# Changing a nanobody against a phage tail protein

The target is a phage tail protein.

Target sequence: MVECLTSPNPRITEREVQKDMFRWLPVIAGIATKDEVDIATAEELAVWNEVAYQKINLTKSRGGVI

Starting nanobody, numbered sequentially along the chain: QVQLQESGGGLVQAGGSLRLSCTTSGFISSSDAISWFRQAPGEEREFVGEINAGDGSTRYADSVKGRFTISRDNAKNTFYLQMNSLKTEDTAVYYCAREFSFIIGGRPYRAYYPWGQGTQVTVSS

Modelled complex:
């Protein structure tokens, strides 16, 4: 007998990440940890988002893979 | 650091037209898009349309297709949202945002940053 594995609905999880990309982008791009983001000021997050964007653009010739 | 500023909002009668502007400063990659969103009170932001900053290709939400057109000023950093045949349900705060995409661990992501401050459009019947 196979036990049913439950997981979060992927579309809801993706939606929640997209709704809070300002906080998630620095984590996704490897600029800051989740813990650092959780205590960051709005000014720190703004800088980290710009750094993340710049990092992503440096890799655009490889399809934006980080 | 890039900044985006919307302008051109106002009060207009149903069936009328209005043109919004999104003025950008700073760097926008040719692989980016400028996206327009709108938000009515008590609702989530809704995608309206986008224009690719490189090739100028456009894409629109079904609710505005044929009525709204996005374009770019040839010489510069201004993008336009031309809104025709306006309806009362088009009433919202309109935002522009820099859209960029990337892939991490084989998963595609799309991000919108920065956002403009928004401009109010009110369509009266």
């Amino acid at each position: 007998m196979v036990e049913c594995l439950t997981s979060p609905n992927p579309r809801i999880t993706e939606r929640e990440v997209q709704k809070d990309m300002f906080r998630w982008l620095p984590v996704i791009a490897g600029i800051a940890t989740k813990d650092e983001v959780d205590i960051a000021t709005a000014e720190e997050l703004a800088v980290w988002n710009e750094v993340a964007y710049q990092k992503i653009n440096l890799t655009k010739s490889r399809g934006g893979v980080i | 650091q890039v900044q985006l500023q919307e302008s051109g909002g106002g009060l207009v009668q149903a069936g009328g037209s209005l043109r919004l502007s999104c003025t950008t400063s700073g760097f926008i990659s040719s692989s980016d898009a400028i996206s327009w969103f709108r938000q009515a009170p008590g609702e989530e932001r809704e995608f309206v349309g986008e224009i690719n900053a490189g090739d100028g290709s456009t894409r629109y939400a079904d609710s505005v297709k044929g009525r709204f057109t996005i374009s770019r000023d040839n010489a510069k950093n201004t993008f336009y949202l031309q809104m025709n045949s306006l309806k009362t349900e088009d009433t919202a705060v309109y935002y522009c945002a820099r859209e960029f995409s990337f892939i991490i661990g084989g998963r595609p992501y799309r991000a919108y940053y920065p956002w403009g401050q928004g401009t109010q459009v009110t369509v009266s019947s």

Every structure and binding outcome described here is a computational prediction, not a measurement.

## S to N at position 29

The binder's S29, in the CDR1 loop, hydrogen-bonds through its backbone to target Y53. Does changing it to N reduce binding?

No, predicted binding holds. N29 keeps that bond, which needs no particular side chain, and adds contact with target N57 to no clear benefit. The starting design remains the current lead.

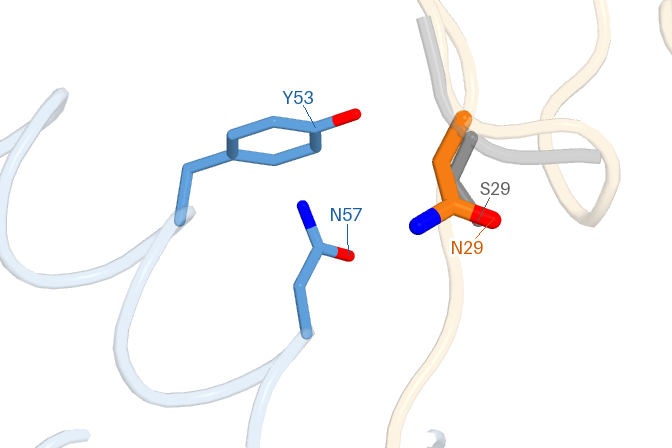
S to N at position 29, with the old side chain gray, the new one orange, and target Y53 and N57 blue. In every panel, a dashed line is a polar contact in that particular model; the description keeps to bonds found in a majority of the models.

## S to N at position 31, S to R at 101, I to L at 104, A to Y at 111

Binder S31 grazes target K60, and S101 grazes I56 and K60. Binder I104 rests against target I28 and I66, and A111 against M21. Do these changes raise binding?

They don't; predicted binding is flat, and they are dropped. Binder Y111 reaches target M21, F22, L25 and N49, and the R101 backbone bonds to K60. However, the binder shifts: its F102 leaves target I28 and I56, and its I103 loses a backbone bond to G64. Gains and losses may cancel.

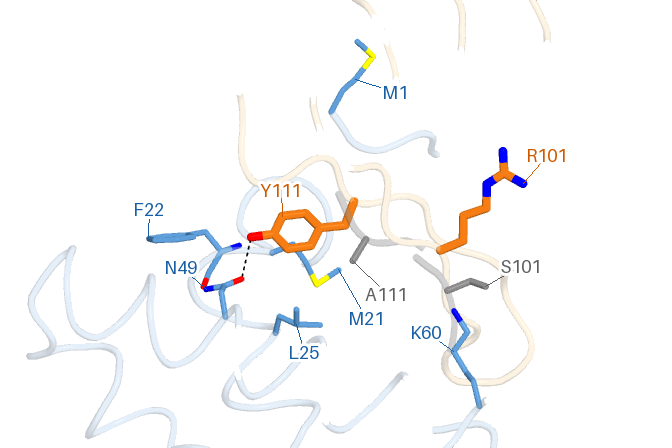
A to Y at position 111 and S to R at 101, with target M21, F22, L25, N49 and K60.

## R to K at position 98, F to M at 100, Y to V at 109, Y to H at 113

In the binder's CDR3 loop, R98 forms a salt bridge with target E50 and lies against Y53. Binder F100 contacts target L25, Y53 and I56, while Y109 meets target I28 and Y113 meets target F22 and N49. Does this variant outperform the current lead?

No, it is predicted to underperform and is discarded. No reliable bound arrangement emerges, so contacts cannot show which change is responsible.

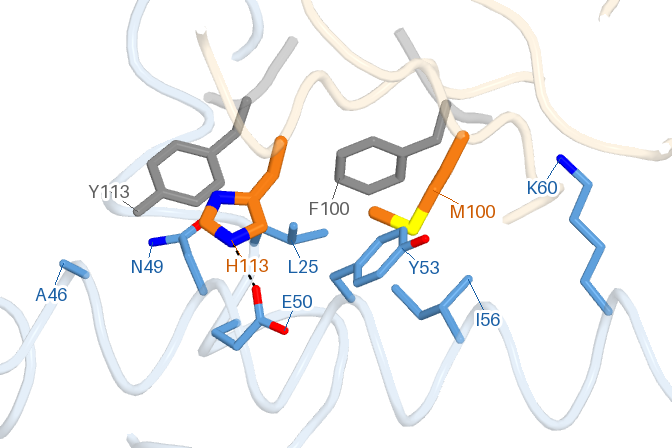
Y to H at position 113 and F to M at 100, with target L25, N49, Y53 and I56.

## F to L at position 100, S to E at 101, I to L at 104, Y to D at 113

The rings of binder F100 and Y113 cover target F22, L25, N49, Y53 and I56. Binder S101 brushes target I56 and K60, and I104 contacts I28 and I66. What is the likely effect of replacing them?

Likely a loss in binding, so the current lead stays. The variant's placement is uncertain, but adding acidic groups beside a largely nonpolar surface may be costly.

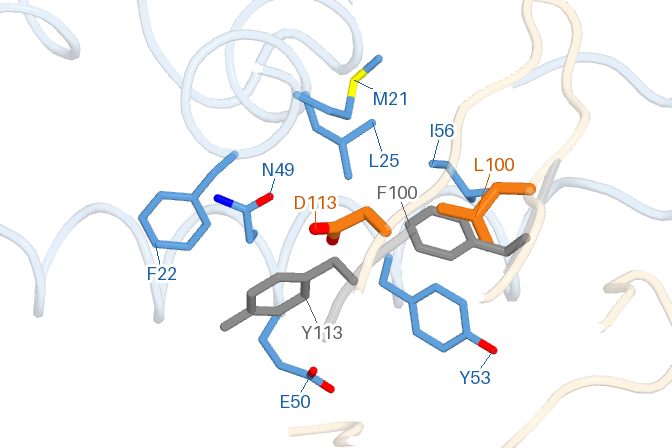
F to L at position 100 and Y to D at 113, with target F22, L25, N49, Y53 and I56.

## S to D at position 29, R to Q at 98, S to M at 101

Binder S29 and R98 both contact target Y53, R98 pairs with target E50, and S101 lies near target I56 and K60. Do these changes hurt or help binding?

They are predicted to hurt and are not kept. The binder finds no convincing position, possibly because neutral glutamine cannot replace the salt bridge.

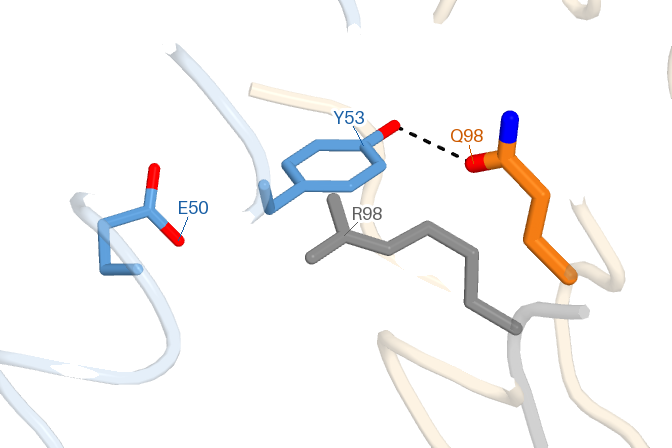
R to Q at position 98, with target E50 and Y53.

## I to V at position 104

Binder I104 sits against target I28 and I66. With a side chain one carbon smaller, is binding increased, decreased or unchanged?

Predicted binding is increased, and this variant becomes the current lead. V104 keeps both partners, while binder F102 gains target I66 and binder I103 gains target V65. Valine may let its neighbors settle closer to the target's terminal loop.

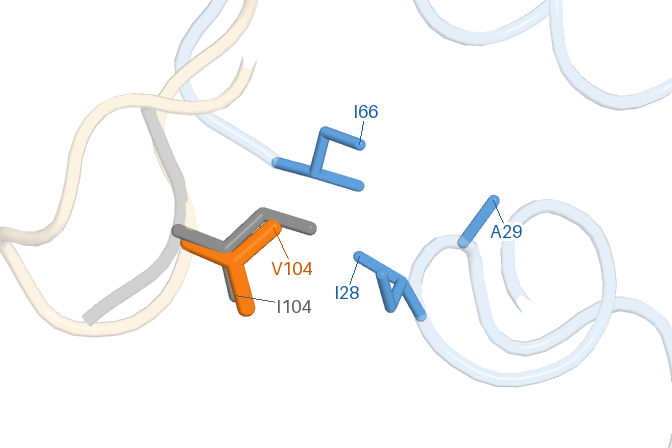
I to V at position 104, with target I28, A29 and I66.

## F to L at position 100, I to T at 103, R to N at 110, Y to S at 113

Binder F100 contacts target L25, Y53 and I56, and Y113 contacts target F22, A46 and N49. The binder's backbone bonds to target G64 and I66 at I103, and to target Q18 at R110. Do these changes reduce binding?

Yes, predicted binding falls sharply, and they are dropped. No dependable complex emerges; losing both rings together may remove too much packing.

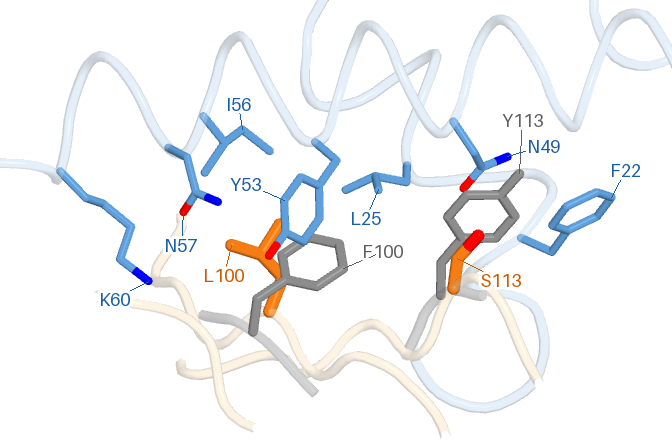
F to L at position 100 and Y to S at 113, with target F22, L25, N49, Y53 and I56.

## F to L at position 100, I to T at 103, Y to F at 109, A to N at 111

Binder F100 lies on target L25, Y53 and I56, and I103 runs along target G64 to I66. Binder Y109 and A111 touch target I28 and M21, respectively. Does this combination raise binding?

It does in the prediction, giving a new current lead. Binder N111 contacts target M21 and L25 and hydrogen-bonds to N49. Binder F109 moves onto target V17 and M21, a nonpolar patch suited to a ring without a hydroxyl, and F102 also gains M21.

These gains may outweigh looser contacts at binder L100, T103 and V104, though no single change can be credited. L100 and T103, also present in the previous variant, appear tolerable in this company.

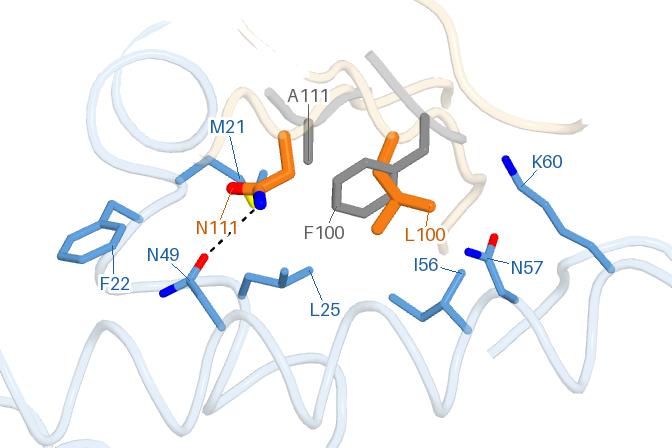
F to L at position 100 and A to N at 111, with target M21, L25, N49 and I56.

## R to K at position 98

Binder R98 still pairs with target E50 and leans on Y53. Does a variant with lysine, which keeps the positive charge, outperform the current lead?

No, it is predicted to bind far less well, has no trustworthy placement, and is discarded. Because this change stands alone, it suggests that charge is not enough. Arginine's longer reach and flat guanidinium group probably serve the acid and the ring together.

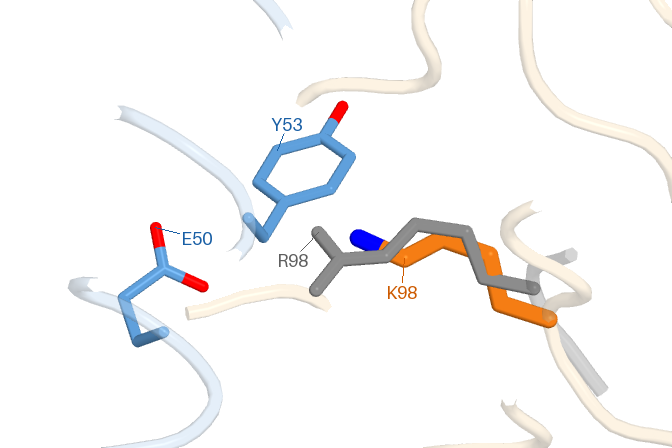
R to K at position 98, with target E50 and Y53.

## R to W at position 98, T to L at 103, R to S at 110, N to W at 111

Binder R98 engages target E50 and Y53, and T103 grazes V65 and I66. Binder R110 bonds to target Q18, and N111 sits among target M21, L25 and N49. What is the likely effect of these changes?

Likely a large loss in binding, so none is kept. The new contacts are uncertain. Losing arginine at 98 could be sufficient, which leaves the other changes hard to judge.

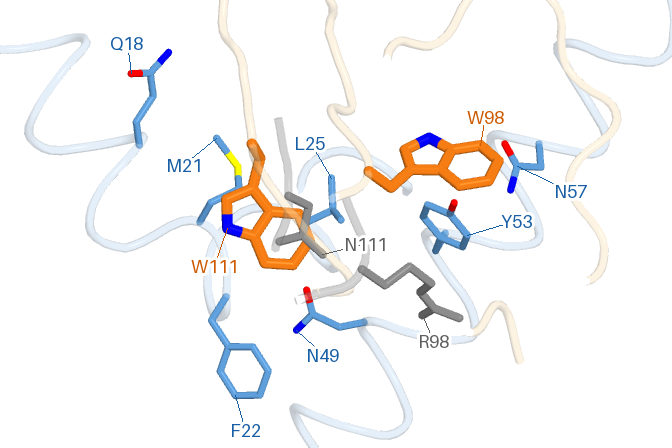
N to W at position 111 and R to W at 98, with target M21, L25, N49 and Y53.

## R to N at position 110

Binder R110 hydrogen-bonds through its backbone to target Q18. Does asparagine here hurt or help?

Neither, according to the prediction, and the current lead stays. N110 makes the same backbone bond, suggesting that this arginine's side chain contributes little.

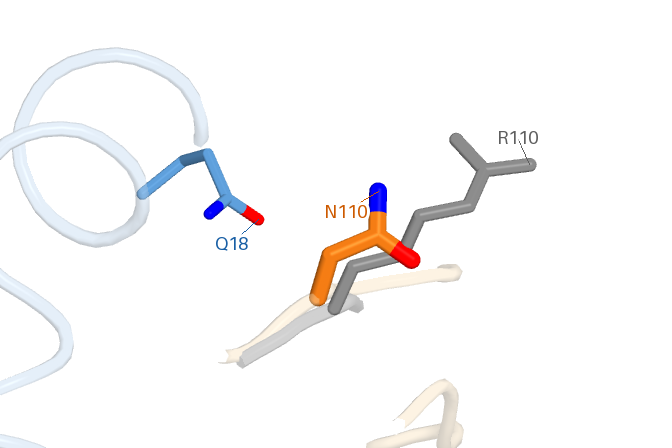
R to N at position 110, with target Q18.

## V to F at position 104, R to V at 107, R to N at 110

Binder V104 only skims target I28, R107 forms a salt bridge with target E14, and R110 bonds to target Q18. Is binding increased, decreased or unchanged by these changes?

Predicted binding is essentially unchanged, and the variant is set aside. Binder F104 fits against target I28, V107 touches E14 without the charge pairing, and N110 keeps its bond. Binder F109 gains target Q18, while N111 loses its bond to target N49. Added packing may offset the lost polar contacts.

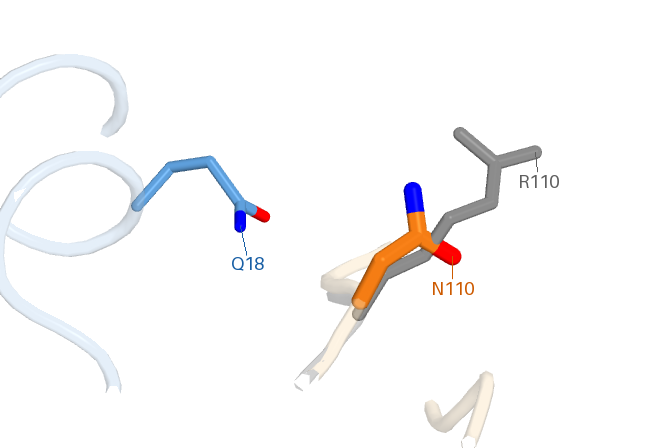
R to N at position 110, one of this variant's changes, with target Q18.

## S to N at position 31, S to E at 101, F to Y at 109, N to A at 111

Binder S31 hydrogen-bonds to target N57, and the S101 backbone to target K60. Binder F109 covers target V17 and M21, and N111 contacts M21, L25 and N49. Do these changes reduce binding?

Yes, predicted binding drops steeply, and the current lead stays. There is no reliable complex to inspect. Restoring the starting residues at 109 and 111 may undo useful contacts around target M21, though glutamate at 101 could also contribute.

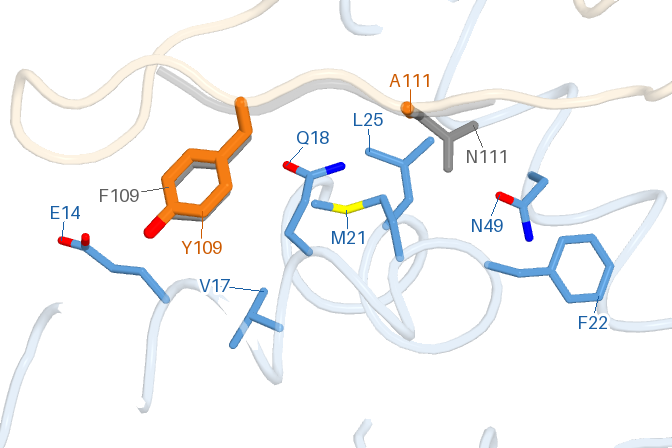
F to Y at position 109 and N to A at 111, with target V17, M21, L25 and N49.

## S to L at position 31, V to F at 104, P to R at 108, Y to N at 113

Binder S31 bonds to target N57, V104 skims target I28, and P108 has no steady partner. Binder Y113 lies against target F22, A46 and N49. Do these changes raise binding?

They are predicted to, and the variant becomes the current lead. Binder L31 contacts target K60 and S61, F104 spans target I28 and I66, and R108 grazes target E14. Binder F27 and S29 also regain contact with target Y53.

In exchange, binder N113 only brushes target N49, D32 loses Y53, and N111 loses L25. Better nonpolar packing may outweigh these losses, and a ring at 113 appears dispensable here.

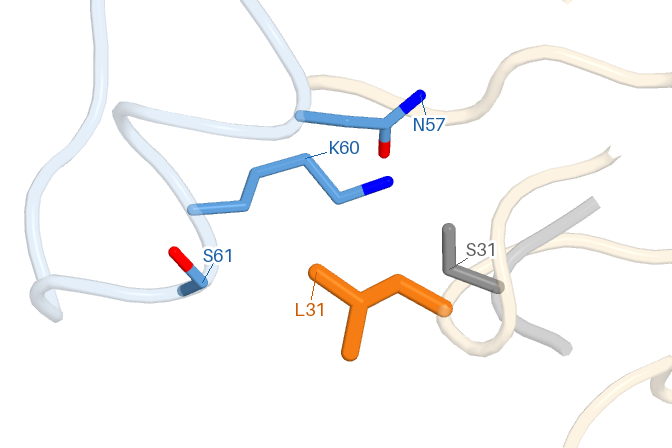
S to L at position 31, with target N57, K60 and S61.

## S to L at position 29, R to W at 98, T to Y at 103, F to W at 109

Binder S29 bonds to target Y53 and N57, and R98 holds target E50 and Y53. Binder T103 grazes target I66, and F109 contacts E14 and M21. Does this bulkier variant outperform the current lead?

No, it is predicted to underperform badly and is dropped. Its placement is unresolved, but the missing arginine is again a likely cause, perhaps compounded by crowding.

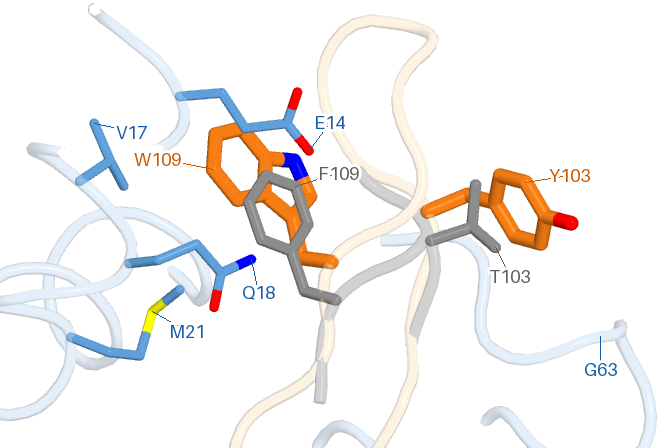
F to W at position 109 and T to Y at 103, with target E14, V17, Q18, M21 and G63.

## A to D at position 33, D to G at 55, R to V at 107

Binder A33 in CDR1 and D55 in CDR2 have no steady target contact, while R107 forms a salt bridge with target E14. What is the likely effect of changing them?

Likely a gain in binding, making this the current lead. Binder D33 forms a salt bridge with target K60, V107 rests against target E14, and G55 makes no lasting contact. In CDR1, the L31 backbone bonds to target N57 and K60, and D32 bonds to target Y53, while F27 and S29 lose contacts.

The new charge pair may help seat CDR1 on the target helix, although its effect is not isolated.

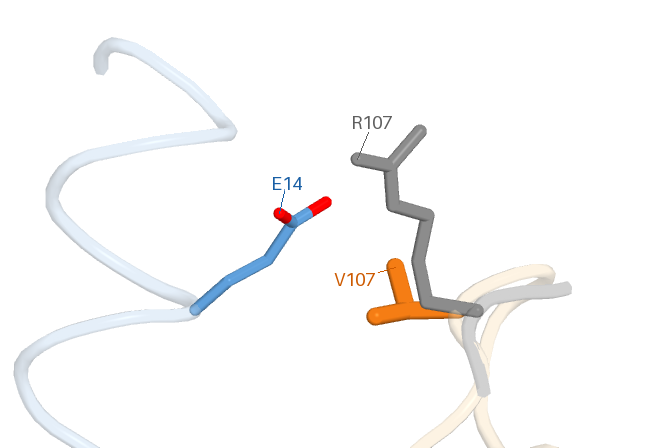
R to V at position 107, with target E14.

## R to H at position 98, F to Y at 102, T to A at 103

Binder R98 engages target E50 and Y53, and F102 nestles among target M21, L25, I28, I56 and I66. Binder T103 makes backbone bonds with target G64 and I66 and touches V65. Do these changes hurt or help?

They are predicted to hurt greatly and are not kept. No credible bound arrangement appears. Histidine probably cannot replace arginine, and a hydroxyl at 102 may suit its nonpolar surroundings poorly.

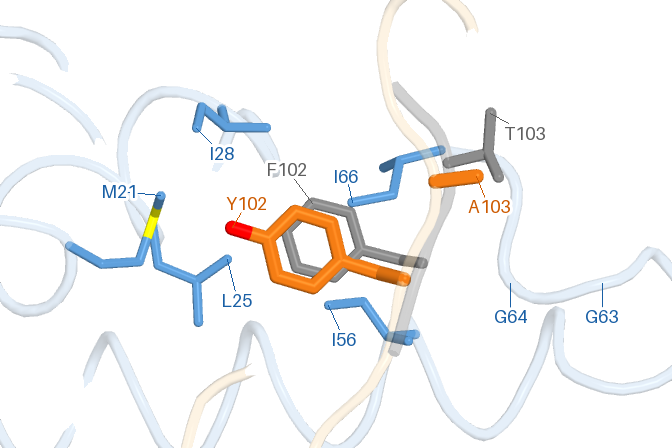
F to Y at position 102 and T to A at 103, with target M21, L25, I28, I56, G64 and I66.

## The resulting design

The best design carries L31, D33, G55, L100, T103, F104, V107, R108, F109, N111 and N113 in place of the starting residues. It is predicted to bind far better than the starting nanobody, with moderate confidence in the modelled interface.

Final sequence: QVQLQESGGGLVQAGGSLRLSCTTSGFISSLDDISWFRQAPGEEREFVGEINAGGGSTRYADSVKGRFTISRDNAKNTFYLQMNSLKTEDTAVYYCARELSFTFGGVRFRNYNPWGQGTQVTVSS

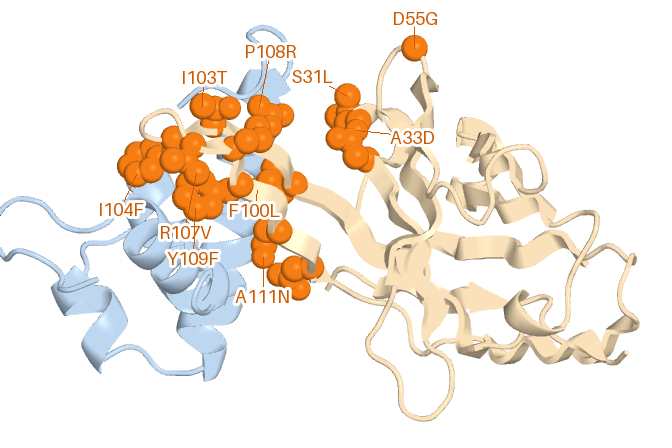
The whole final complex, with the target pale blue, the binder pale orange, and side chains that differ from the start as orange spheres.

## What this target wants from a binder

The predictions most clearly favor arginine at binder position 98, against target E50 and Y53. Every variant that replaces it fares worse, even with lysine as the only change.

They also favor nonpolar CDR3 side chains over the target's hydrophobic surface. Binder L100 covers target L25, Y53 and I56, F102 sits among M21, L25, I28, I56 and I66, and F109 covers V17 and M21. Both valine and phenylalanine at 104, near target I28 and I66, appear in improved variants. So do leucine at 31, aspartate at 33 facing target K60, and asparagine at 111 beside target M21, though each arrives with other changes.

Binder positions 103 and 110 hydrogen-bond through the backbone and accept more than one side chain. Neither the salt bridge from 107 nor the ring at 113 appears essential.

The main thing to avoid is replacing binder R98. More tentatively, the predictions disfavor glutamate at 101, removing the rings at 100 and 113 together while 109 and 111 keep their starting residues, and giving up the packing around target M21.